Target, a Yqey-like protein from Alphaproteobacteria: MIKILEKIEEKYKSSLKEKNQTKIKTYRLIKSAIKDKDISLRSENDKIITDEDIFKILQSLIKQRKESFEMYSKGGRKNLAEIEMEEIKIIKALLPEQFNPDETKTLITQIIKEVKVESIKDMGKVMATLKTKYSGKIDMSLAGQLAKQIINEKN

Starting design, a 65-residue minibinder: SPEERRRELRRLYSQFKHFRMRGDPAMARLMKRRFLTSFRSIARDGIPLSPSERRMLREVKRYRG

Co-folded model of the target and the binder:
């Protein structure tokens, strides 16, 4: 049993008892996104969904809502922006604490040193190590950009 | 890159669905417009879409908010 799925189900059931419509809607959306990803993994790659896949889904949903929050805020639609932020808080509660960009850069620099990475050809090594050690705690798209930058600066 | 442009297309589709679910037709129409603009640019440059992305296009075109 995947631990994060158990946590999501538990919180969903609690939200039903609370009759908190924003939470109910948010957990239903999360469950639907996980189901869609699971189906895609089985049909395309014959793979089983992992906690890492679920954390990526949660991070994507947060990013989407941050963009919507900015659009509503710039448009002066405060009530709708607040709903986006409330949903972000609900989703974030399912994730471990995130490393910020500076902390991410520090981790990447340390990994490059420890693994003795010398060229961009070793990028896969760096990303695999980050994924293994810091699953769900790092924005992997940002990490890829920072790793590339650090490797290029070193050379 | 072609993959970055297709990823942006899929991101715009996700936002379109989000605003439809929110019940905000003005924002859904905005995302529809951005999606179609991005699609036309991709098509002009000869970048192919996956069957999944083709289904997204049909869904977006069908929307009347």
């Amino acid at each position: 049993m995947i631990k994060i799925l158990e946590k999501i189900e538990e919180k969903y059931k609690s939200s039903l008892k609370e009759k908190n419509q924003t939470k109910i809607k948010t957990y239903r959306l999360i469950k639907s996104a996980i189901k869609d990803k699971d189906i895609s993994l089985r049909s395309e790659n014959d793979k089983i969904i992992t906690d890492e896949d679920i954390f990526k889904i949660l991070q994507s949903l947060i990013k989407q809502r941050k963009e919507s929050f900015e659009m509503y805020s710039k448009g002066g639609r405060k009530n709708l922006a607040e709903i986006e932020m409330e949903e972000i808080k609900i989703i974030k509660a399912l994730l471990p604490e995130q490393f910020n960009p500076d902390e991410t850069k520090t981790l990447i620099t340390q990994i490059i040193k420890e693994v003795k990475v010398e060229s961009i050809k070793d990028m896969g090594k760096v990303m695999a190590t980050l994924k293994t050690k810091y699953s769900g705690k790092i924005d992997m798209s940002l990490a890829g950009q920072l790793a590339k930058q650090i490797i290029n600066e070193k050379n | 890159s072609p993959e970055e442009r297709r990823r942006e297309l899929r991101r715009l589709y996700s936002q379109f669905k989000h605003f439809r679910m929110r019940g905000d037709p003005a924002m859904a129409r905005l995302m529809k417009r951005r999606f179609l603009t991005s699609f036309r640019s991709i098509a002009r440059d000869g970048i192919p879409l996956s069957p999944s992305e083709r289904r997204m296009l049909r869904e977006v075109k069908r929307y009347r908010g």

The site is largely helical. The target's Gln64, Glu67 and Ser68 form a polar stretch beside the greasier Met71 and Tyr72, with acidic Glu84 and Glu87 nearby and Arg77 in a loop. The binder meets it with its first two helices and the loop between them. All structures and binding outcomes here come from computation, and none has been measured.

## Mutant 1: R22D and M27A

Computed binding goes down sharply against the starting design, the first running best, and no reliable pose emerges. The binder's Arg22, in helix 1, forms salt bridges with the target's Glu84 and Glu87, which aspartate would probably repel. In helix 2, alanine removes most of the side chain that Met27 rests against the target's Met71 and Tyr72.

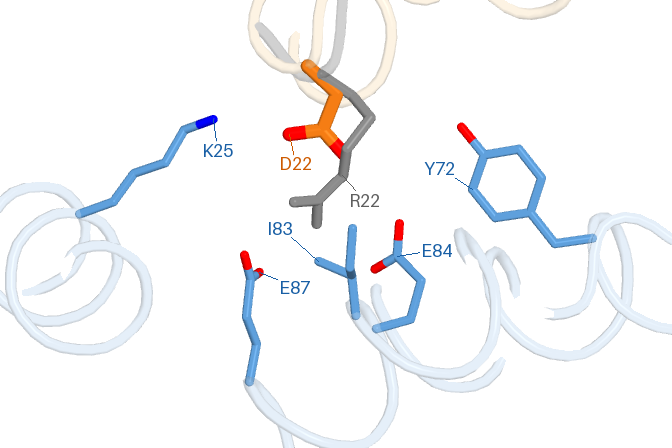
R22D laid onto the earlier pose near Glu84 and Glu87, with the old side chain gray, the new one orange and target residues blue. The close-ups each come from a single predicted structure, whose polar contacts are dashed; the text counts only contacts that most of the models share.

## Mutant 2: R11I and M27I

This pair is predicted to impair binding severely, leaving the complex uncertain. Isoleucine cannot replace the salt bridge from Arg11, in binder helix 1, to the target's Glu67. At position 27 it stays hydrophobic, but is shorter than methionine and branched, so it may fit the target's Met71 and Tyr72 less well.

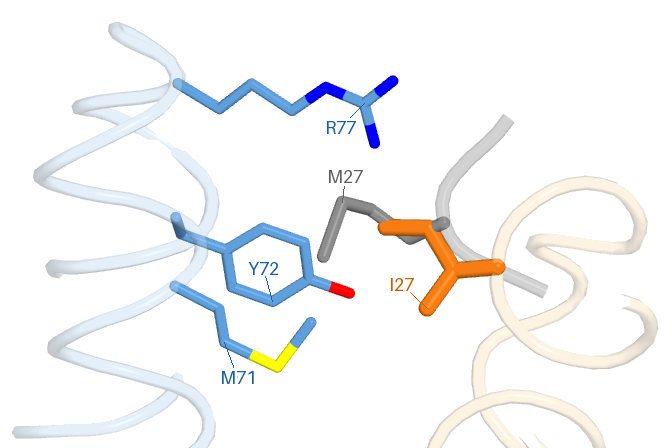
M27I beside the target's Met71, Tyr72 and Arg77.

## Mutant 3: Q15Y and H18N

Computed binding falls steeply, with no dependable placement of the binder. In helix 1, its Gln15 hydrogen-bonds to the target's Glu67, Ser68 and Gln64 backbone, while His18 packs against Gln64, Arg65 and Glu84 and hydrogen-bonds to Glu84. Tyrosine may be too bulky for the first spot, or asparagine too small for the second.

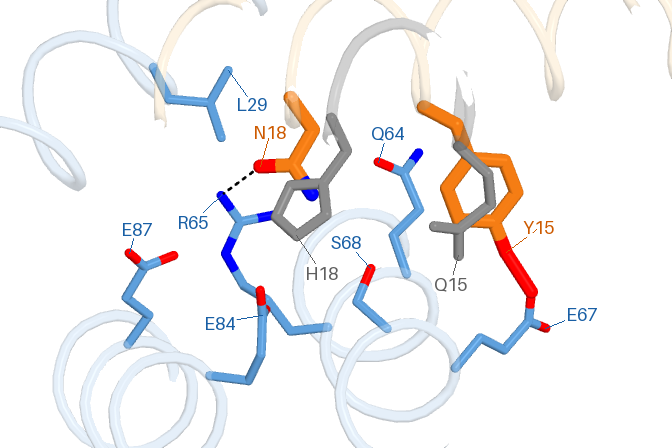
Q15Y and H18N near the target's Gln64, Arg65, Glu67, Ser68 and Glu84.

## Mutant 4: H18N and R34E

The prediction is for much weaker binding, without a trustworthy pose. Arg34, in binder helix 2, only grazes the target's Met71. That casts suspicion on losing the well-packed His18 ring, although the charge reversal at position 34 could also matter.

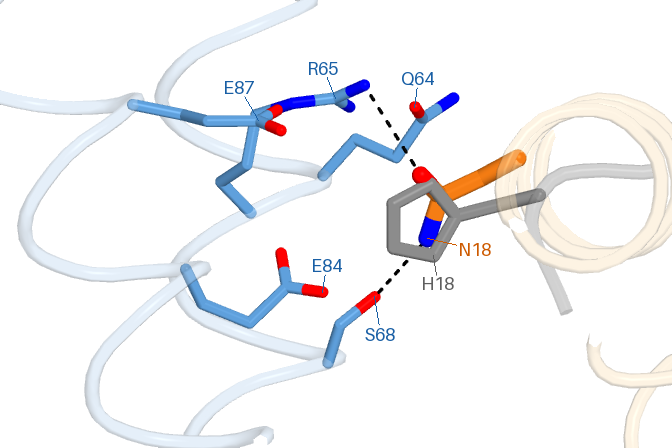
H18N among the target's Gln64, Arg65 and Glu84.

## Mutant 5: M27W and M31Y

Computed binding goes down heavily, and the pose is unresolved. Both helix 2 methionines lie against the target's Met71, and Met27 also reaches Tyr72. Methionine bends to follow a surface, whereas large, rigid rings may crowd it.

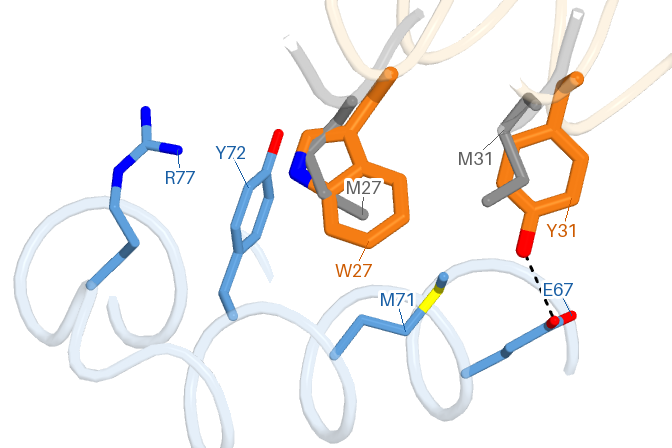
M27W and M31Y facing the target's Met71 and Tyr72.

## Mutant 6: R11H and R22E

These mutations are predicted to impair binding greatly, and no convincing complex forms. Histidine is short and mostly neutral, a doubtful substitute for arginine at the target's Glu67. Glutamate at binder position 22 would set a negative charge against the target's Glu84 and Glu87.

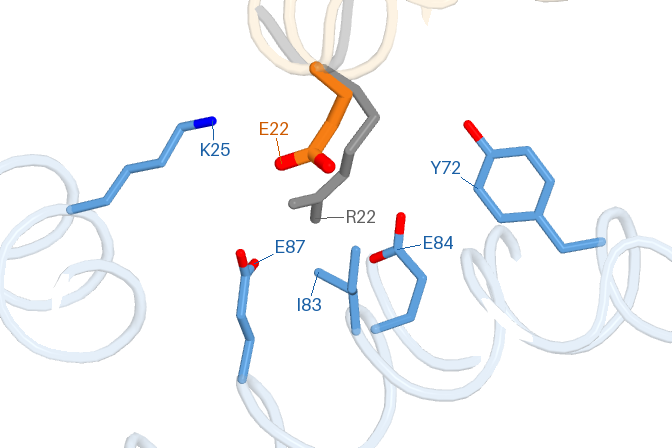
R22E laid onto the earlier pose near the target's Glu84 and Glu87.

## Mutant 7: F19L and R22F

A large drop in computed binding follows, with the binder's position uncertain. Its Phe19, in helix 1, covers the target's Ser68, Met71 and Tyr72, and leucine offers a smaller surface. Phenylalanine at position 22 has no charge for the target's glutamates. Either loss could contribute.

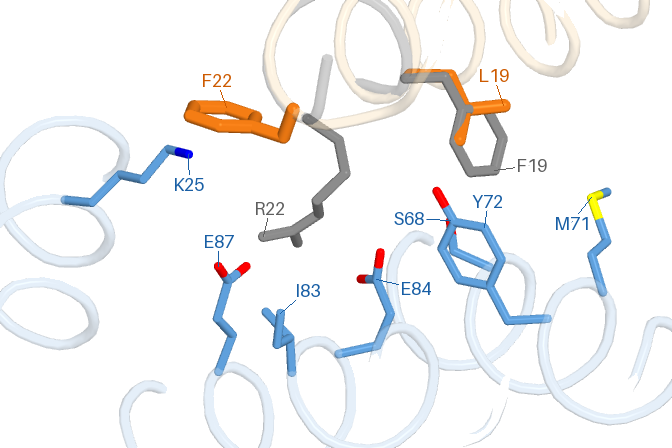
F19L and R22F laid onto the earlier pose near the target's Met71, Tyr72, Glu84 and Glu87.

## Mutant 8: R11Y and R34I

Computed binding goes far down, and no pose is credible. Since the binder's Arg34 hardly meets the target, the likelier cause is losing Arg11's salt bridge to the target's Glu67, though the mutations are not tested separately.

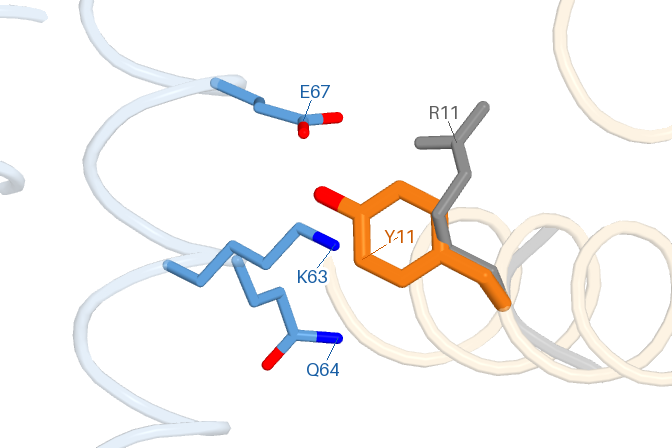
R11Y near the target's Lys63, Gln64 and Glu67.

## Mutant 9: E4A and Q15L

Together these are predicted to improve binding, and both are carried into a new running best. Position 4, early in binder helix 1, has no lasting target contact before or after. Leu15 gives up glutamine's hydrogen bonds and packs against the target's Glu67, while the binder's Ser14 and His18 gain hydrogen bonds to the target's Gln64.

Gln15's polar contacts thus look dispensable, and leucine may let its neighbours settle more favorably. Alanine could also help by stabilizing the helix, so neither mutation gets sole credit.

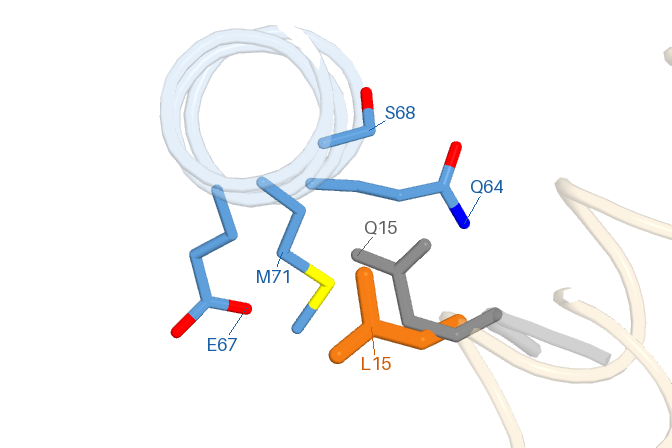
Q15L beside the target's Gln64, Glu67 and Ser68.

## Mutant 10: D24W and M27I

Against the new running best, computed binding goes down steeply, with no reliable pose. Asp24, in the binder's loop, hydrogen-bonds to the target's Tyr72 and forms a salt bridge with Arg77. Tryptophan brings bulk in place of that charge, and isoleucine may disturb Met27's packing on the target's Met71.

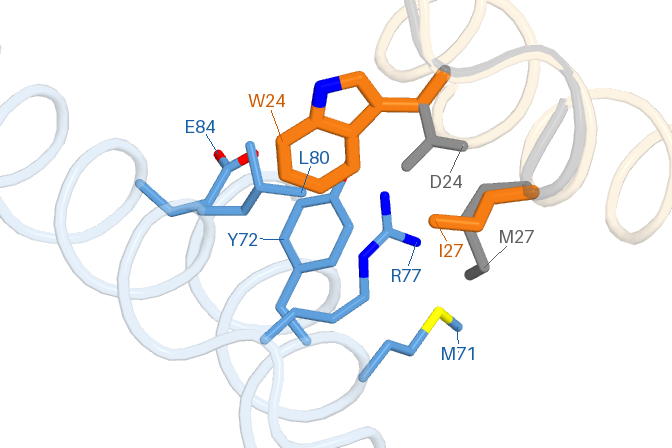
D24W and M27I laid onto the earlier pose near the target's Met71, Tyr72 and Arg77.

## Mutant 11: H18Y and F19Y

The tyrosines are predicted to impair binding. The binder's Tyr18 keeps histidine's packing and hydrogen bond to the target's Glu84, but only packs against Gln64 and Ser68, where histidine made hydrogen bonds. Tyr19 gains a hydrogen bond to the target's Ser68 and loses contact with Met71. The binder's Ser14 also loses its backbone hydrogen bond to Gln64, suggesting that the larger side chains nudge helix 1 out of place.

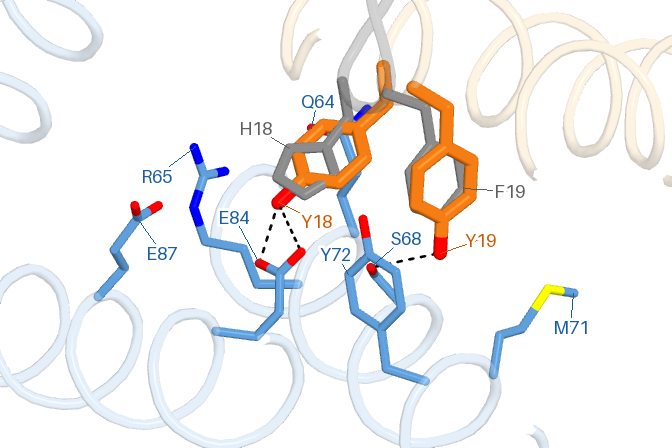
H18Y and F19Y near the target's Gln64, Ser68, Met71, Tyr72 and Glu84.

## Mutant 12: H18Y and M27S

Here computed binding goes down by a wide margin. The binder's Tyr18 again lacks hydrogen bonds to the target's Gln64 and Ser68, and Ser14's backbone bond disappears again, implicating the shared mutation. Ser27 hydrogen-bonds to the target's Arg77 but no longer packs on Met71, apparently a poor exchange.

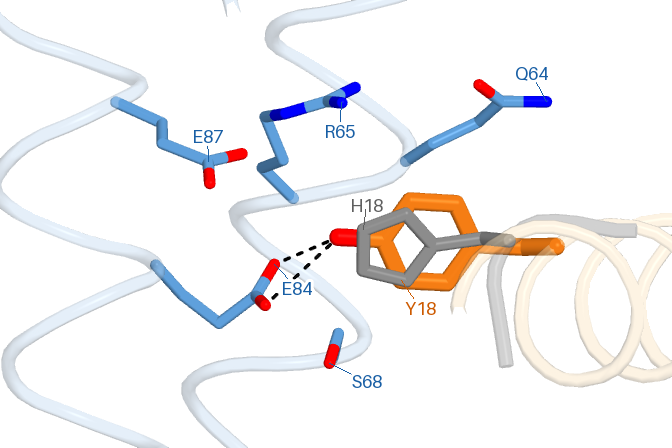
H18Y among the target's Gln64, Arg65, Ser68 and Glu84.

## Mutant 13: R11A and D24E

Binding is predicted to be greatly impaired, and the arrangement of the complex is unclear. Alanine removes the binder's salt bridge to the target's Glu67. Glutamate preserves Asp24's charge, but its extra length may misalign it with the target's Tyr72 and Arg77.

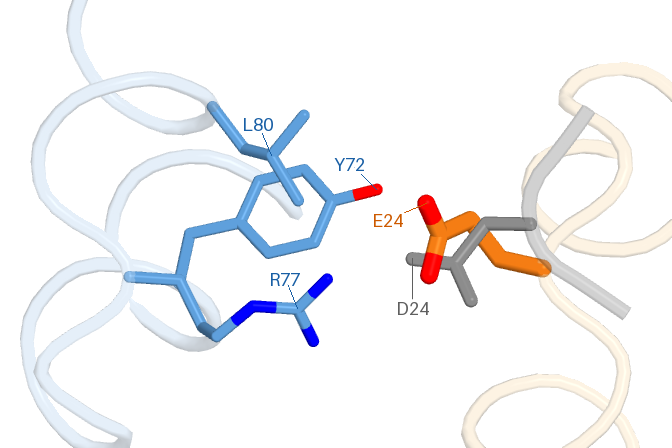
D24E beside the target's Tyr72 and Arg77.

## Mutant 14: S14A and R22F

Computed binding drops sharply. Ala14, in binder helix 1, merely packs on the target's Gln64, where serine made hydrogen bonds. Phe22 packs against the target's Tyr72, Leu80, Ile83 and Glu84, giving up the salt bridges to Glu84 and Glu87. The binder's His18 also loses its hydrogen bond to Gln64 and its packing on Gln64 and Glu84.

Arg22 sits close to the like-charged Lys25 and Arg65 of the target, yet relieving that repulsion and adding hydrophobic contact seem insufficient to offset the combined losses.

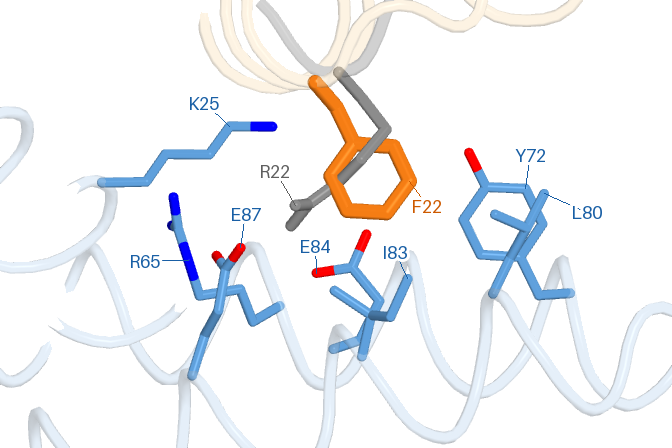
R22F near the target's Tyr72, Leu80, Ile83, Glu84 and Glu87.

## Mutant 15: R11L and D24Y

This combination is predicted to impair binding badly, and it yields no settled pose. Both replacements are uncharged, so the binder can no longer form salt bridges with the target's Glu67 or Arg77 from these positions, a plausible reason for the drop.

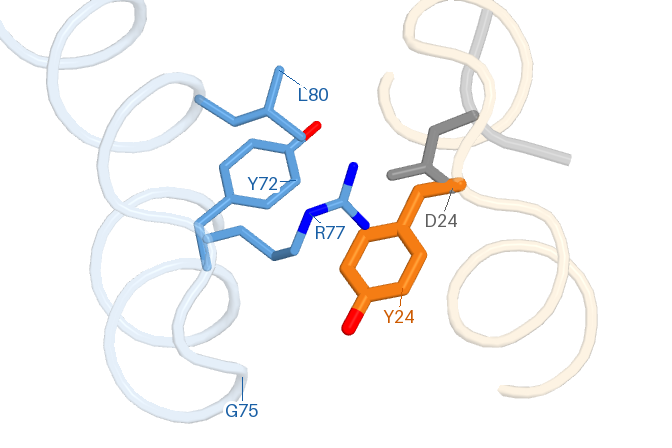
D24Y near the target's Tyr72, Gly75 and Arg77.

## Mutant 16: S14W and D24E

Computed binding goes down a long way, with the pose in doubt. Tryptophan at binder position 14 removes serine's hydroxyl and may crowd the target's Gln64. D24E has now accompanied large drops with different partners, hinting that length matters as well as charge opposite the target's Arg77.

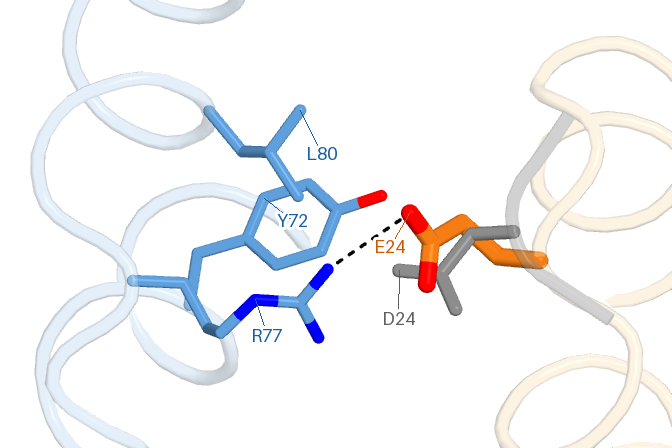
D24E facing the target's Tyr72, Arg77 and Leu80.

## Mutant 17: M21W and A28T

Computed binding goes up, and both mutations join the running best. Met21, in binder helix 1, only brushes the target's Lys25 and Leu29, whereas Trp21 packs against both. Its broad ring plausibly covers the leucine and the hydrocarbon stem of the lysine. Position 28, in helix 2, has no stable target contact as alanine or threonine, so contacts cannot explain any contribution it makes.

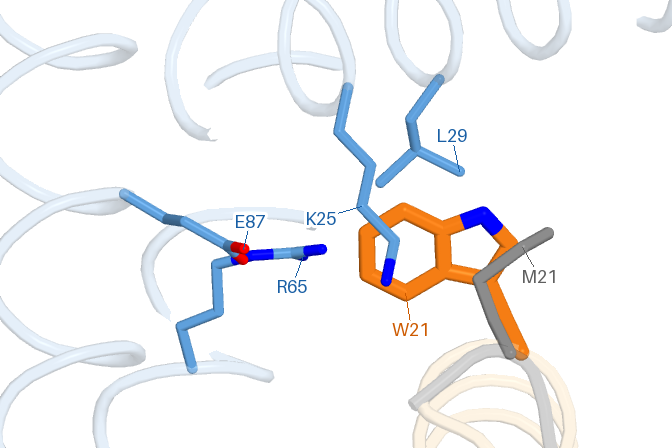
M21W beside the target's Lys25 and Leu29.

## The overall best and the target's preferences

Mutant 17 is the overall best, carrying E4A, Q15L, M21W and A28T. It is predicted to bind far better than the starting design, with a confidently modelled interface.

Final design: SPEARRRELRRLYSLFKHFRWRGDPAMTRLMKRRFLTSFRSIARDGIPLSPSERRMLREVKRYRG

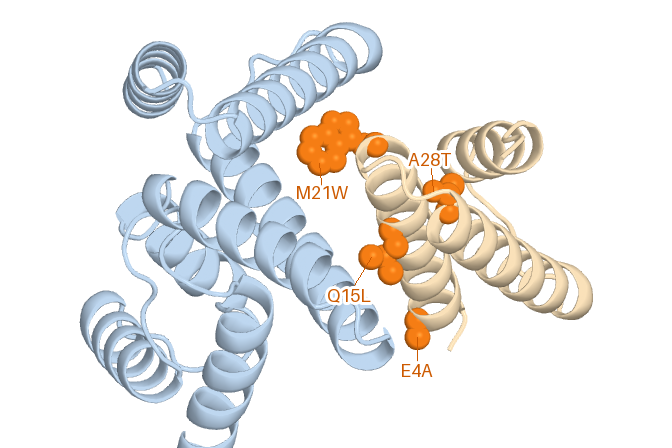
The whole final complex, with the target pale blue, the binder pale orange and side chains that differ from the start as orange spheres.

Every mutant changes two positions, so preferences at single positions are inferences. The predictions favor complementary charges: binder Arg11 for the target's Glu67, Arg22 for Glu84 and Glu87, and a short acidic Asp24 for Arg77 and Tyr72. They favor compact hydrogen-bonding side chains at binder positions 14 and 18, with serine meeting the target's Gln64 and histidine linking Gln64, Ser68 and Glu84.

Over the target's Met71 and Tyr72, the favored cover is binder Phe19, supported by flexible Met27 and Met31 on Met71. Tryptophan at position 21 appears to suit the target's Lys25 and Leu29. Leucine is favored at position 15, although its packing on Glu67 is not evident in the final complex.

The predictions argue against removing or reversing the paired charges, lengthening Asp24, swapping out His18, or putting small, branched or aromatic side chains in place of Met27. Added bulk looks most promising where the existing side chain only just reaches a hydrophobic surface and the established polar contacts can stay intact.